Biochemist: The target is a bacterial NUDIX hydrolase: MSLPVRFNIRVYGLLINRKRELLIVHESINDFHFTKFPGGGMELGEGTIDCLKREFREELKLNIEVGEHFYTTDFYQPSAFKANDQLVSIYYFVHAEKEHDSFADHTEESESKVATMKFEWVPLDSLSKDMLTFPIDKIVCDQLLKSLN

The starting minibinder is: MKVEDMSAEEIEEELIELIDALKENGQDEDAADELEDFMENAKASLKARGEKSKEIRRLIRIIESMQDFLDQAARN

The two are predicted to dock like this:
Amino acid sequence: MSLPVRFNIRVYGLLINRKRELLIVHESINDFHFTKFPGGGMELGEGTIDCLKREFREELKLNIEVGEHFYTTDFYQPSAFKANDQLVSIYYFVHAEKEHDSFADHTEESESKVATMKFEWVPLDSLSKDMLTFPIDKIVCDQLLKSLN
Amino acid sequence: MKVEDMSAEEIEEELIELIDALKENGQDEDAADELEDFMENAKASLKARGEKSKEIRRLIRIIESMQDFLDQAARN
Repeated sequence: MSLPVRFNIRVYGLLINRKRELLIVHESINDFHFTKFPGGGMELGEGTIDCLKREFREELKLNIEVGEHFYTTDFYQPSAFKANDQLVSIYYFVHAEKEHDSFADHTEESESKVATMKFEWVPLDSLSKDMLTFPIDKIVCDQLLKSLN
Repeated sequence: MKVEDMSAEEIEEELIELIDALKENGQDEDAADELEDFMENAKASLKARGEKSKEIRRLIRIIESMQDFLDQAARN
């Protein structure tokens, strides 16, 4: 079995508002449903912080300040379906200067016949790893909840 | 047809067909490879088209979201 030939670096933001609610993203692509933290793949020519600012601007139309690093995967993770890729997932706390609730009103404009993207503020008291689809996000959710107690 | 000759609508239609094929074949490795190859080519083509319409930006986001799924989903 061959080894991966490239790293796929992914960067995500933990955005918690003043009401102690965490932002998560519900996506549906042609009946594939998943819930994850906002973020995405790092491109050549940018660092992790630049990547995260770009992703939030693209996905949420939101300018953020990137705060403290929280978690980086510390185990070998091959891509589930792309055999040549090995993943590294990096999570930061992020902060927004604008009123957080405003971008939730715009999710309906992003819908297409193929895909939907909806944002939800989840109270930390109600947050459970089972709300997240991907195994890495579940790990991060558990670590976050432990760190806040 | 080469991806650079496809309209955004044609790219979306092909994306739907490849995603459907992935589901119908039980998330088979060959179907996933075909979908990923198409998505990489389509994303590169869409990004090269200069200032992007609302439709093109949305399609790039859809592709990136599907790539997230293919990378991170638990495989059965």

All structures and outcomes here come from comparing computed predictions, with nothing measured.

What does K23M do in the binder's first helix?

Structural biologist: K23 forms a salt bridge with target D31, hydrogen-bonds to the backbone of target N30 and lies against target F32. The mutant ranks level with the starting design, which remains our reference, the design to beat. Methionine loses the polar bonds but still touches D31 and F32, so those bonds appear dispensable.

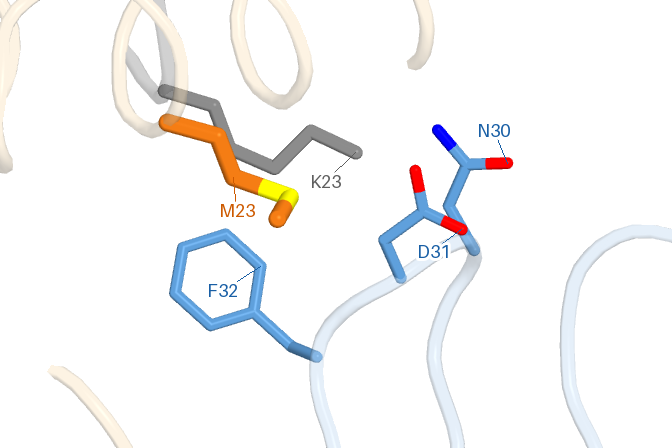
K23M near target N30, D31 and F32, with the old side chain gray, the new one orange and target residues blue. Dashes in these pictures mark polar contacts in a single prediction; the description keeps to bonds found in a majority of the models.

Biochemist: What about E36D in helix 2 together with S65F in helix 3?

Structural biologist: E36 pairs with target K82, and S65 hydrogen-bonds to target E27. The ranking hardly moves, so neither mutation is kept. Aspartate preserves the salt bridge, while phenylalanine trades the hydrogen bond for contact with target E27 and M117.

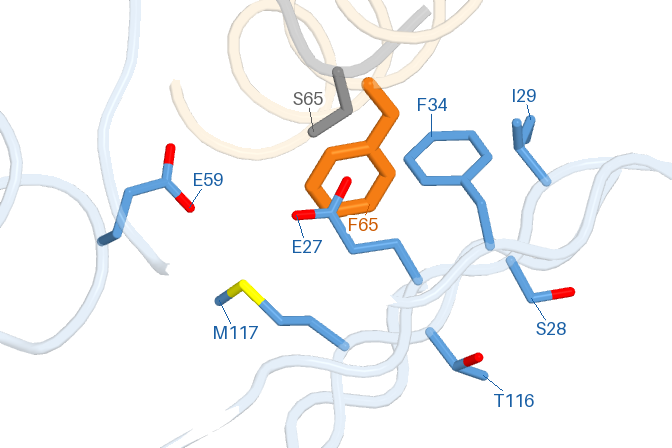
S65F among target residues including E27, I29, F34 and M117.

Biochemist: And D33G, in helix 2?

Structural biologist: D33 only grazes target F81. The mutant ties with the reference and is set aside. Glycine makes no lasting target contact, but there seems to be little to lose here.

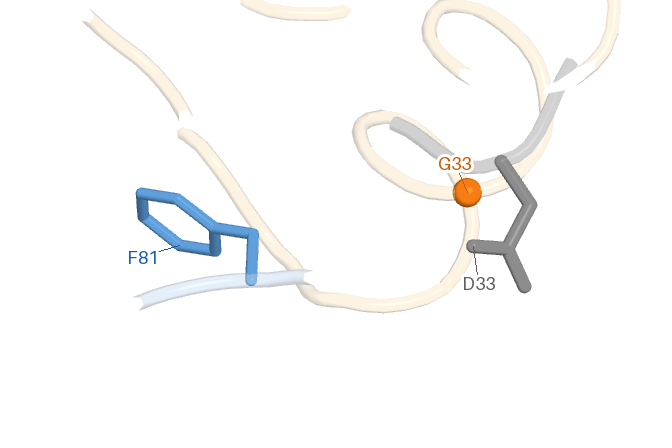
D33G beside target F81.

Biochemist: The next round combines E29Q in helix 2 with D68E in helix 3. What happens?

Structural biologist: E29 has no stable partner on the target, while D68 forms salt bridges with target R10 and K36, close to the negative target E27. The pair outperforms the start in silico and becomes the reference.

Q29 hydrogen-bonds to the backbone of target F81. E68 keeps the salt bridges, adds a hydrogen bond to target Y12 and fits against target R10, Y12, K36 and F134, though E27 remains close. Glutamate's extra methylene probably lets it fill this site better with the same charge. Both mutations add contacts, so neither can take sole credit.

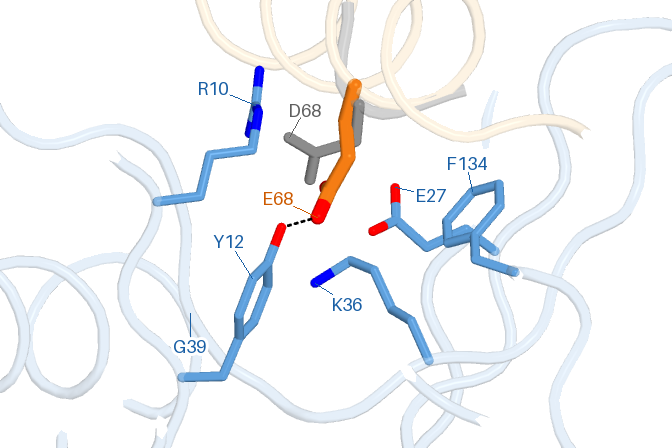
D68E with target R10, Y12, E27, K36 and F134.

Biochemist: With those in place, how does E36I fare?

Structural biologist: In this reference, E36 rests against target K82 from helix 2 without a salt bridge. The mutation is predicted to improve binding, and it joins E29Q and D68E in the new reference. Isoleucine touches target F81 as well as K82. A branched hydrocarbon plausibly suits the aromatic ring and the nonpolar stem of the lysine in this target loop.

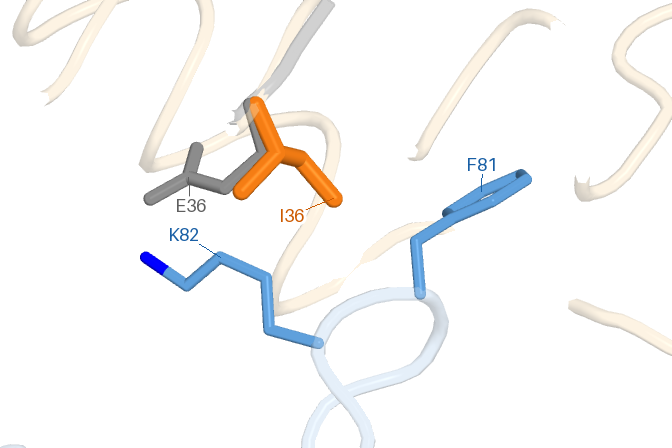
E36I next to target F81 and K82.

Biochemist: What if S65G removes that side chain from helix 3?

Structural biologist: S65 still hydrogen-bonds to target E27. Without it the design ranks about the same, and the reference stands. Glycine only brushes target E27, I29 and F34, which suggests the hydrogen bond contributes little.

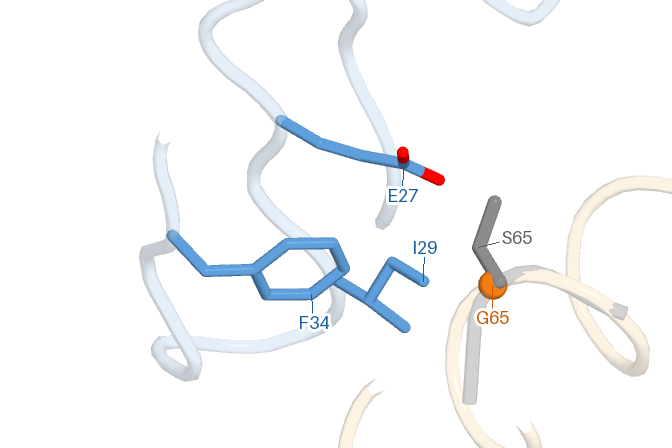
S65G near target E27, I29 and F34.

Biochemist: How about I16V in helix 1?

Structural biologist: I16 leans on K113 and V114 in a target loop. Predicted binding is essentially unchanged, so isoleucine stays. The shorter valine reaches only V114, implying that the K113 contact is expendable.

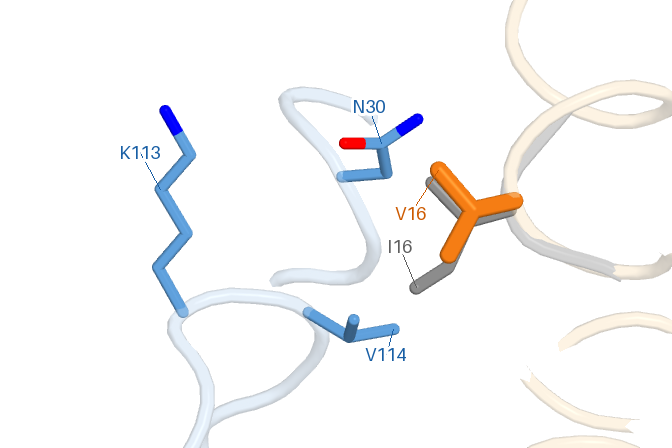
I16V with target N30, K113 and V114.

Biochemist: Back at binder position 65, what does S65Q do?

Structural biologist: It replaces the serine bonded to target E27, and the result is another tie that is not carried forward. Glutamine keeps that hydrogen bond and reaches target I29 and M117, while binder E68 loses its salt bridge to target R10. These changes may offset each other, or simply matter little.

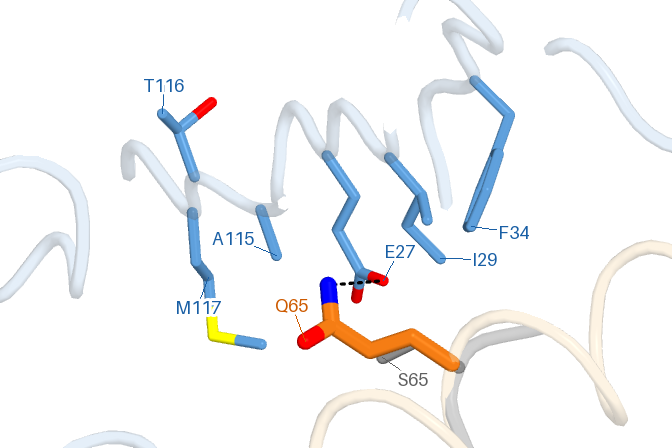
S65Q among target residues including E27, I29 and M117.

Biochemist: And S65G combined with A73V, just past helix 3?

Structural biologist: S65 bonds to target E27, and A73 sits at the fringe of target A80, F81 and F134. The pair ranks neither higher nor lower and is dropped. Glycine again gives up the hydrogen bond. Valine settles against F81, but binder Q27 loses contact with that ring, so there may be no net gain.

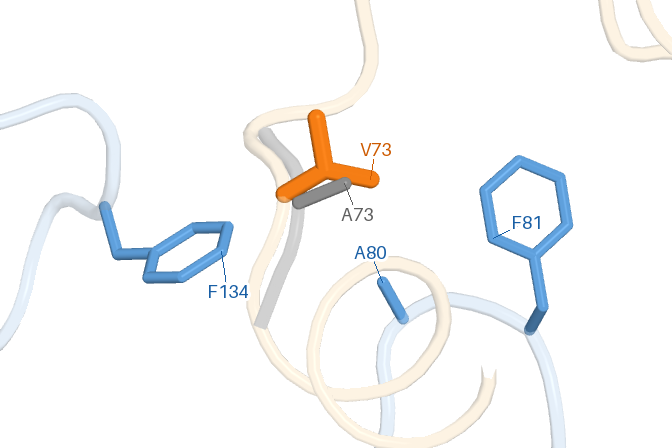
A73V near target A80, F81 and F134.

Biochemist: What comes of Q67M in helix 3?

Structural biologist: Q67 makes only glancing contact with target R10 and K82. The mutant performs on a par with the reference in silico, so glutamine remains. Methionine lies along K82 while binder D71 loses its salbridge to that lysine, possibly an even exchange.

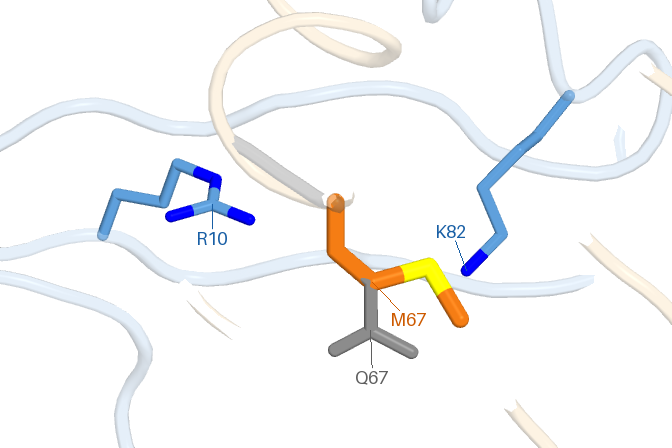
Q67M beside target R10 and K82.

Biochemist: And I62M, in the same helix?

Structural biologist: I62 nestles against target I29 and A115. The ranking holds steady, as does the reference. Methionine covers the same residues, so this nonpolar patch seems to accept either shape. The salt bridge from binder E68 to target R10 disappears again without evident cost.

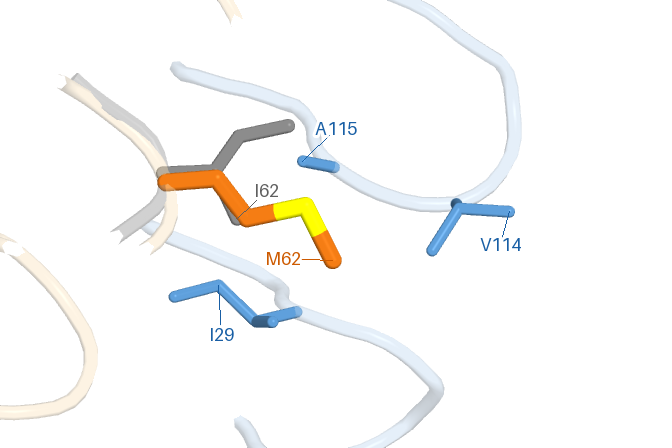
I62M with target I29, V114 and A115.

Biochemist: What happens next door with R61S?

Structural biologist: In the reference, R61 scarcely reaches target M117. The mutant ranks far worse and is discarded. Serine hydrogen-bonds to target E27, binder R57 comes near the likewise positive target K61, and binder E68 loses its bridge to target R10. Charge repulsion might contribute, but other rounds lose that bridge harmlessly, and the contacts do not really explain so large a drop.

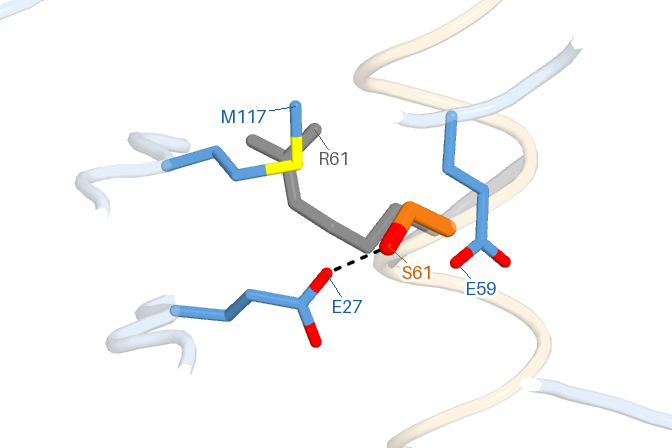
R61S near target E27, E59 and M117, with the old binder overlaid on the new pose.

Biochemist: How do D20N and L22F do together in helix 1?

Structural biologist: D20 hydrogen-bonds to target N30, and L22 touches target F32. The double mutant matches the reference in rank and is not adopted. Asparagine keeps the bond, which apparently needs no charge, and phenylalanine spans target F32 and F81.

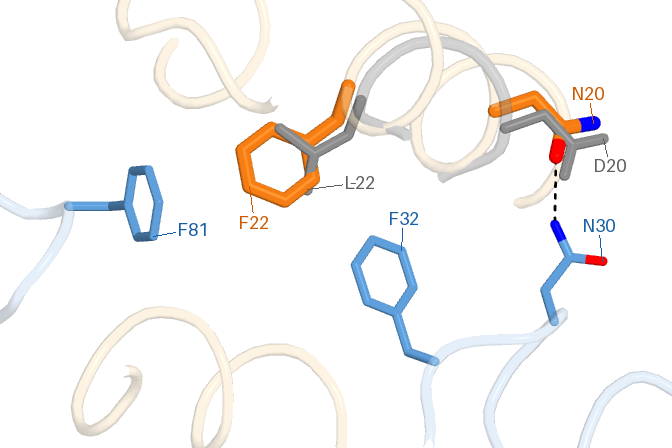
L22F and D20N with target N30, F32 and F81.

Biochemist: What about L22Y with Q27I, in the loop after that helix?

Structural biologist: L22 contacts target F32, while Q27 lies against both F32 and target F81. This pair underperforms in silico, leaving the reference in place. Tyrosine reaches both rings, but isoleucine keeps only a marginal touch on F81. Weaker loop packing or a poorly accommodated tyrosine hydroxyl could be responsible, and this round cannot separate the two.

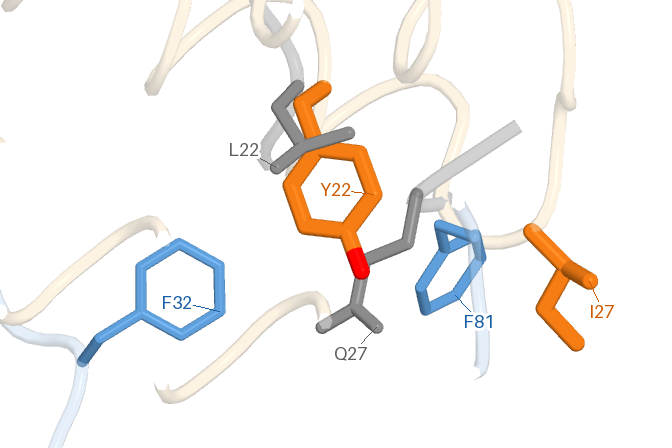
L22Y and Q27I beside target F32 and F81.

Biochemist: What does Q72W do at the end of helix 3?

Structural biologist: Q72 hydrogen-bonds to target Y12 and rests on target F134. The mutation is predicted to impair binding severely and is rejected. The binder shifts, with tryptophan meeting target F75, Q77 and P135 instead, and binder Q29 loses its bond to target F81. The bulky ring probably cannot fit where glutamine does.

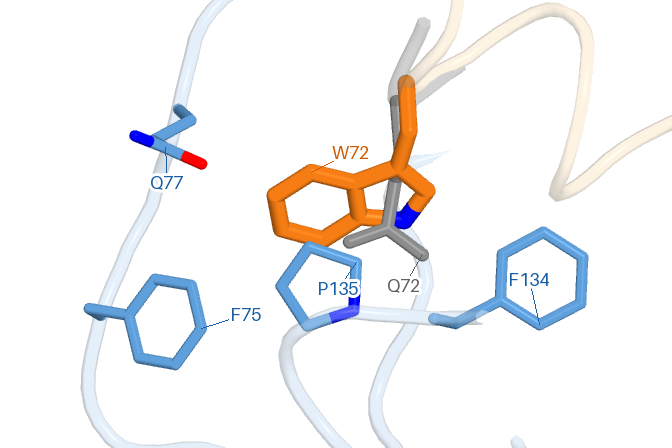
Q72W with target F75, Q77, F134 and P135, the old binder superimposed on the new pose.

Biochemist: And I16Y, back in helix 1?

Structural biologist: I16 touches target K113 and V114. There is no appreciable change in rank, so the reference carries on. Tyrosine keeps K113 and swaps V114 for target N30. Taken with the valine result, this suggests a position tolerant of different sizes.

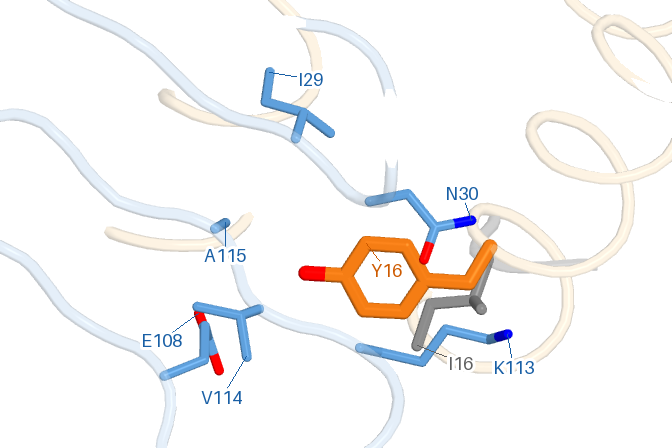
I16Y among target residues including N30, K113 and V114.

Biochemist: How does E68I turn out?

Structural biologist: E68 bridges to target R10 and K36, hydrogen-bonds to target Y12 and touches target F134. The mutant ranks far lower, so glutamate stays. Isoleucine contacts only target L87 and F134, the binder shifts, and its L22, K23 and Q27 come away from target F32. A hydrocarbon likely leaves this positive, polar site without a suitable partner.

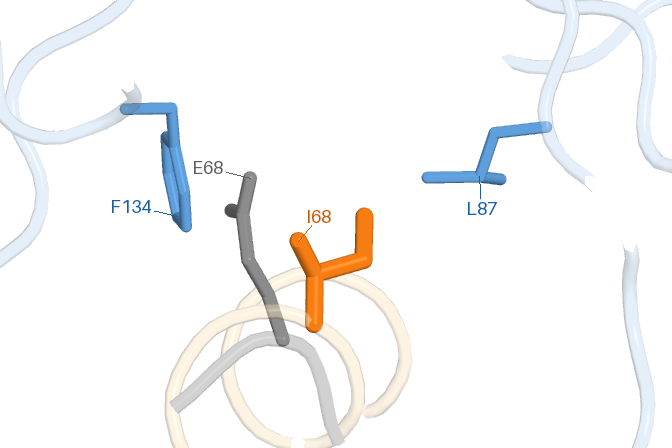
E68I near target L87 and F134, with the old binder laid over the new pose.

Biochemist: What does L22F do alone?

Structural biologist: L22 sits against target F32. As it does alongside D20N, the mutation leaves the ranking about where it is and is not kept. Phenylalanine adds target F81, but binder Q27 loses touch with F32, so the larger ring may just redistribute the packing.

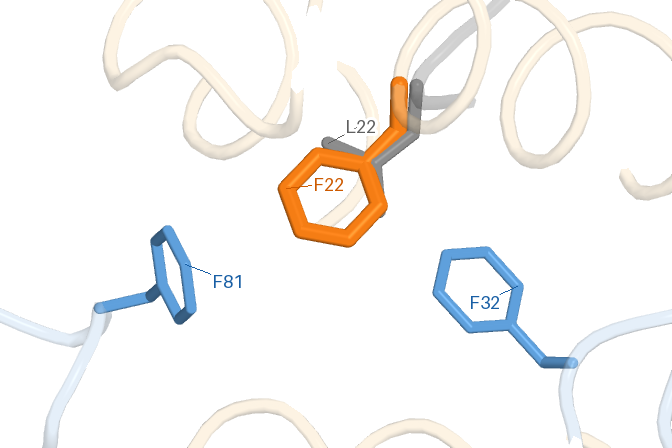
L22F next to target F32 and F81.

Biochemist: And Q67Y?

Structural biologist: Q67 only skims target R10 and K82. The mutant draws level with the reference without replacing it. Like methionine, tyrosine leans on K82, and added contact from this position seems to bring little.

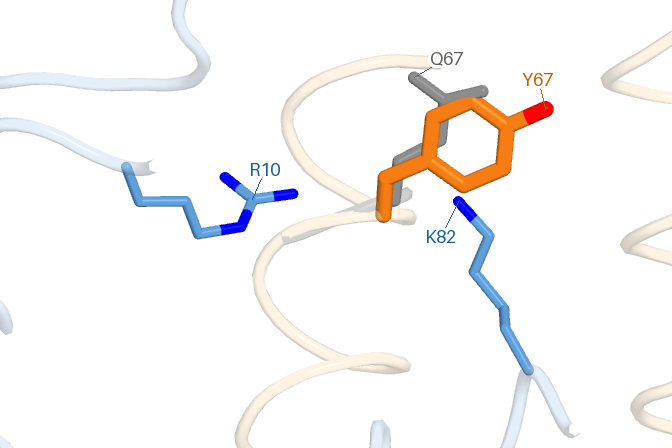
Q67Y with target R10 and K82.

Biochemist: Which design comes out best overall?

Structural biologist: The one carrying E29Q, E36I and D68E, which ranks far better than the start and has a confidently predicted interface: MKVEDMSAEEIEEELIELIDALKENGQDQDAADELIDFMENAKASLKARGEKSKEIRRLIRIIESMQEFLDQAARN

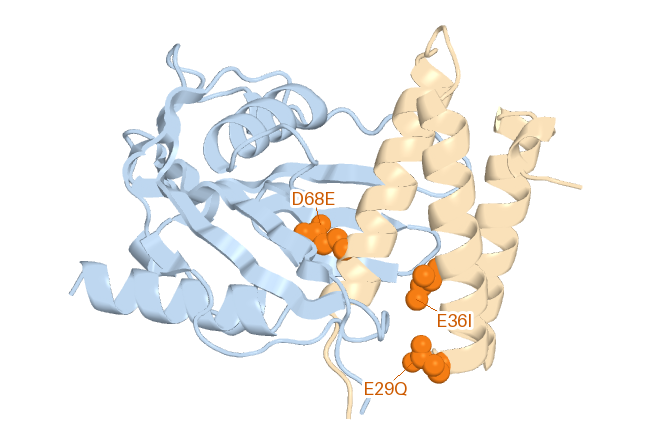
The final complex, with the target pale blue, the binder pale orange and side chains that differ from the start as orange spheres.

Biochemist: So what does this target want from a binder?

Structural biologist: The predictions favor a polar center on helix 3. Binder position 68 suits an acidic side chain, with glutamate reaching target R10, K36 and Y12. Position 72 suits a slim hydrogen-bonding residue such as glutamine, against target Y12 and F134. Nearby, binder D71 bonds to target N8, R10 and S79, and binder F69 meets target F32, F34 and F134, though neither position is tested by mutation.

At the target's F81 and K82 loop, the predictions favor hydrophobic isoleucine over an acid at binder position 36. Glutamine at 29 bonds to that loop's backbone, although its benefit is seen only together with D68E. Binder positions 16, 23, 33, 62, 65 and 67 tolerate the substitutions tried without gaining from them, so extra contact alone is no promise of improvement.

The predictions argue most strongly against isoleucine at 68, tryptophan at 72 and serine in place of binder R61, even though that arginine hardly meets the target. They also disfavor combining tyrosine at 22 with isoleucine at 27.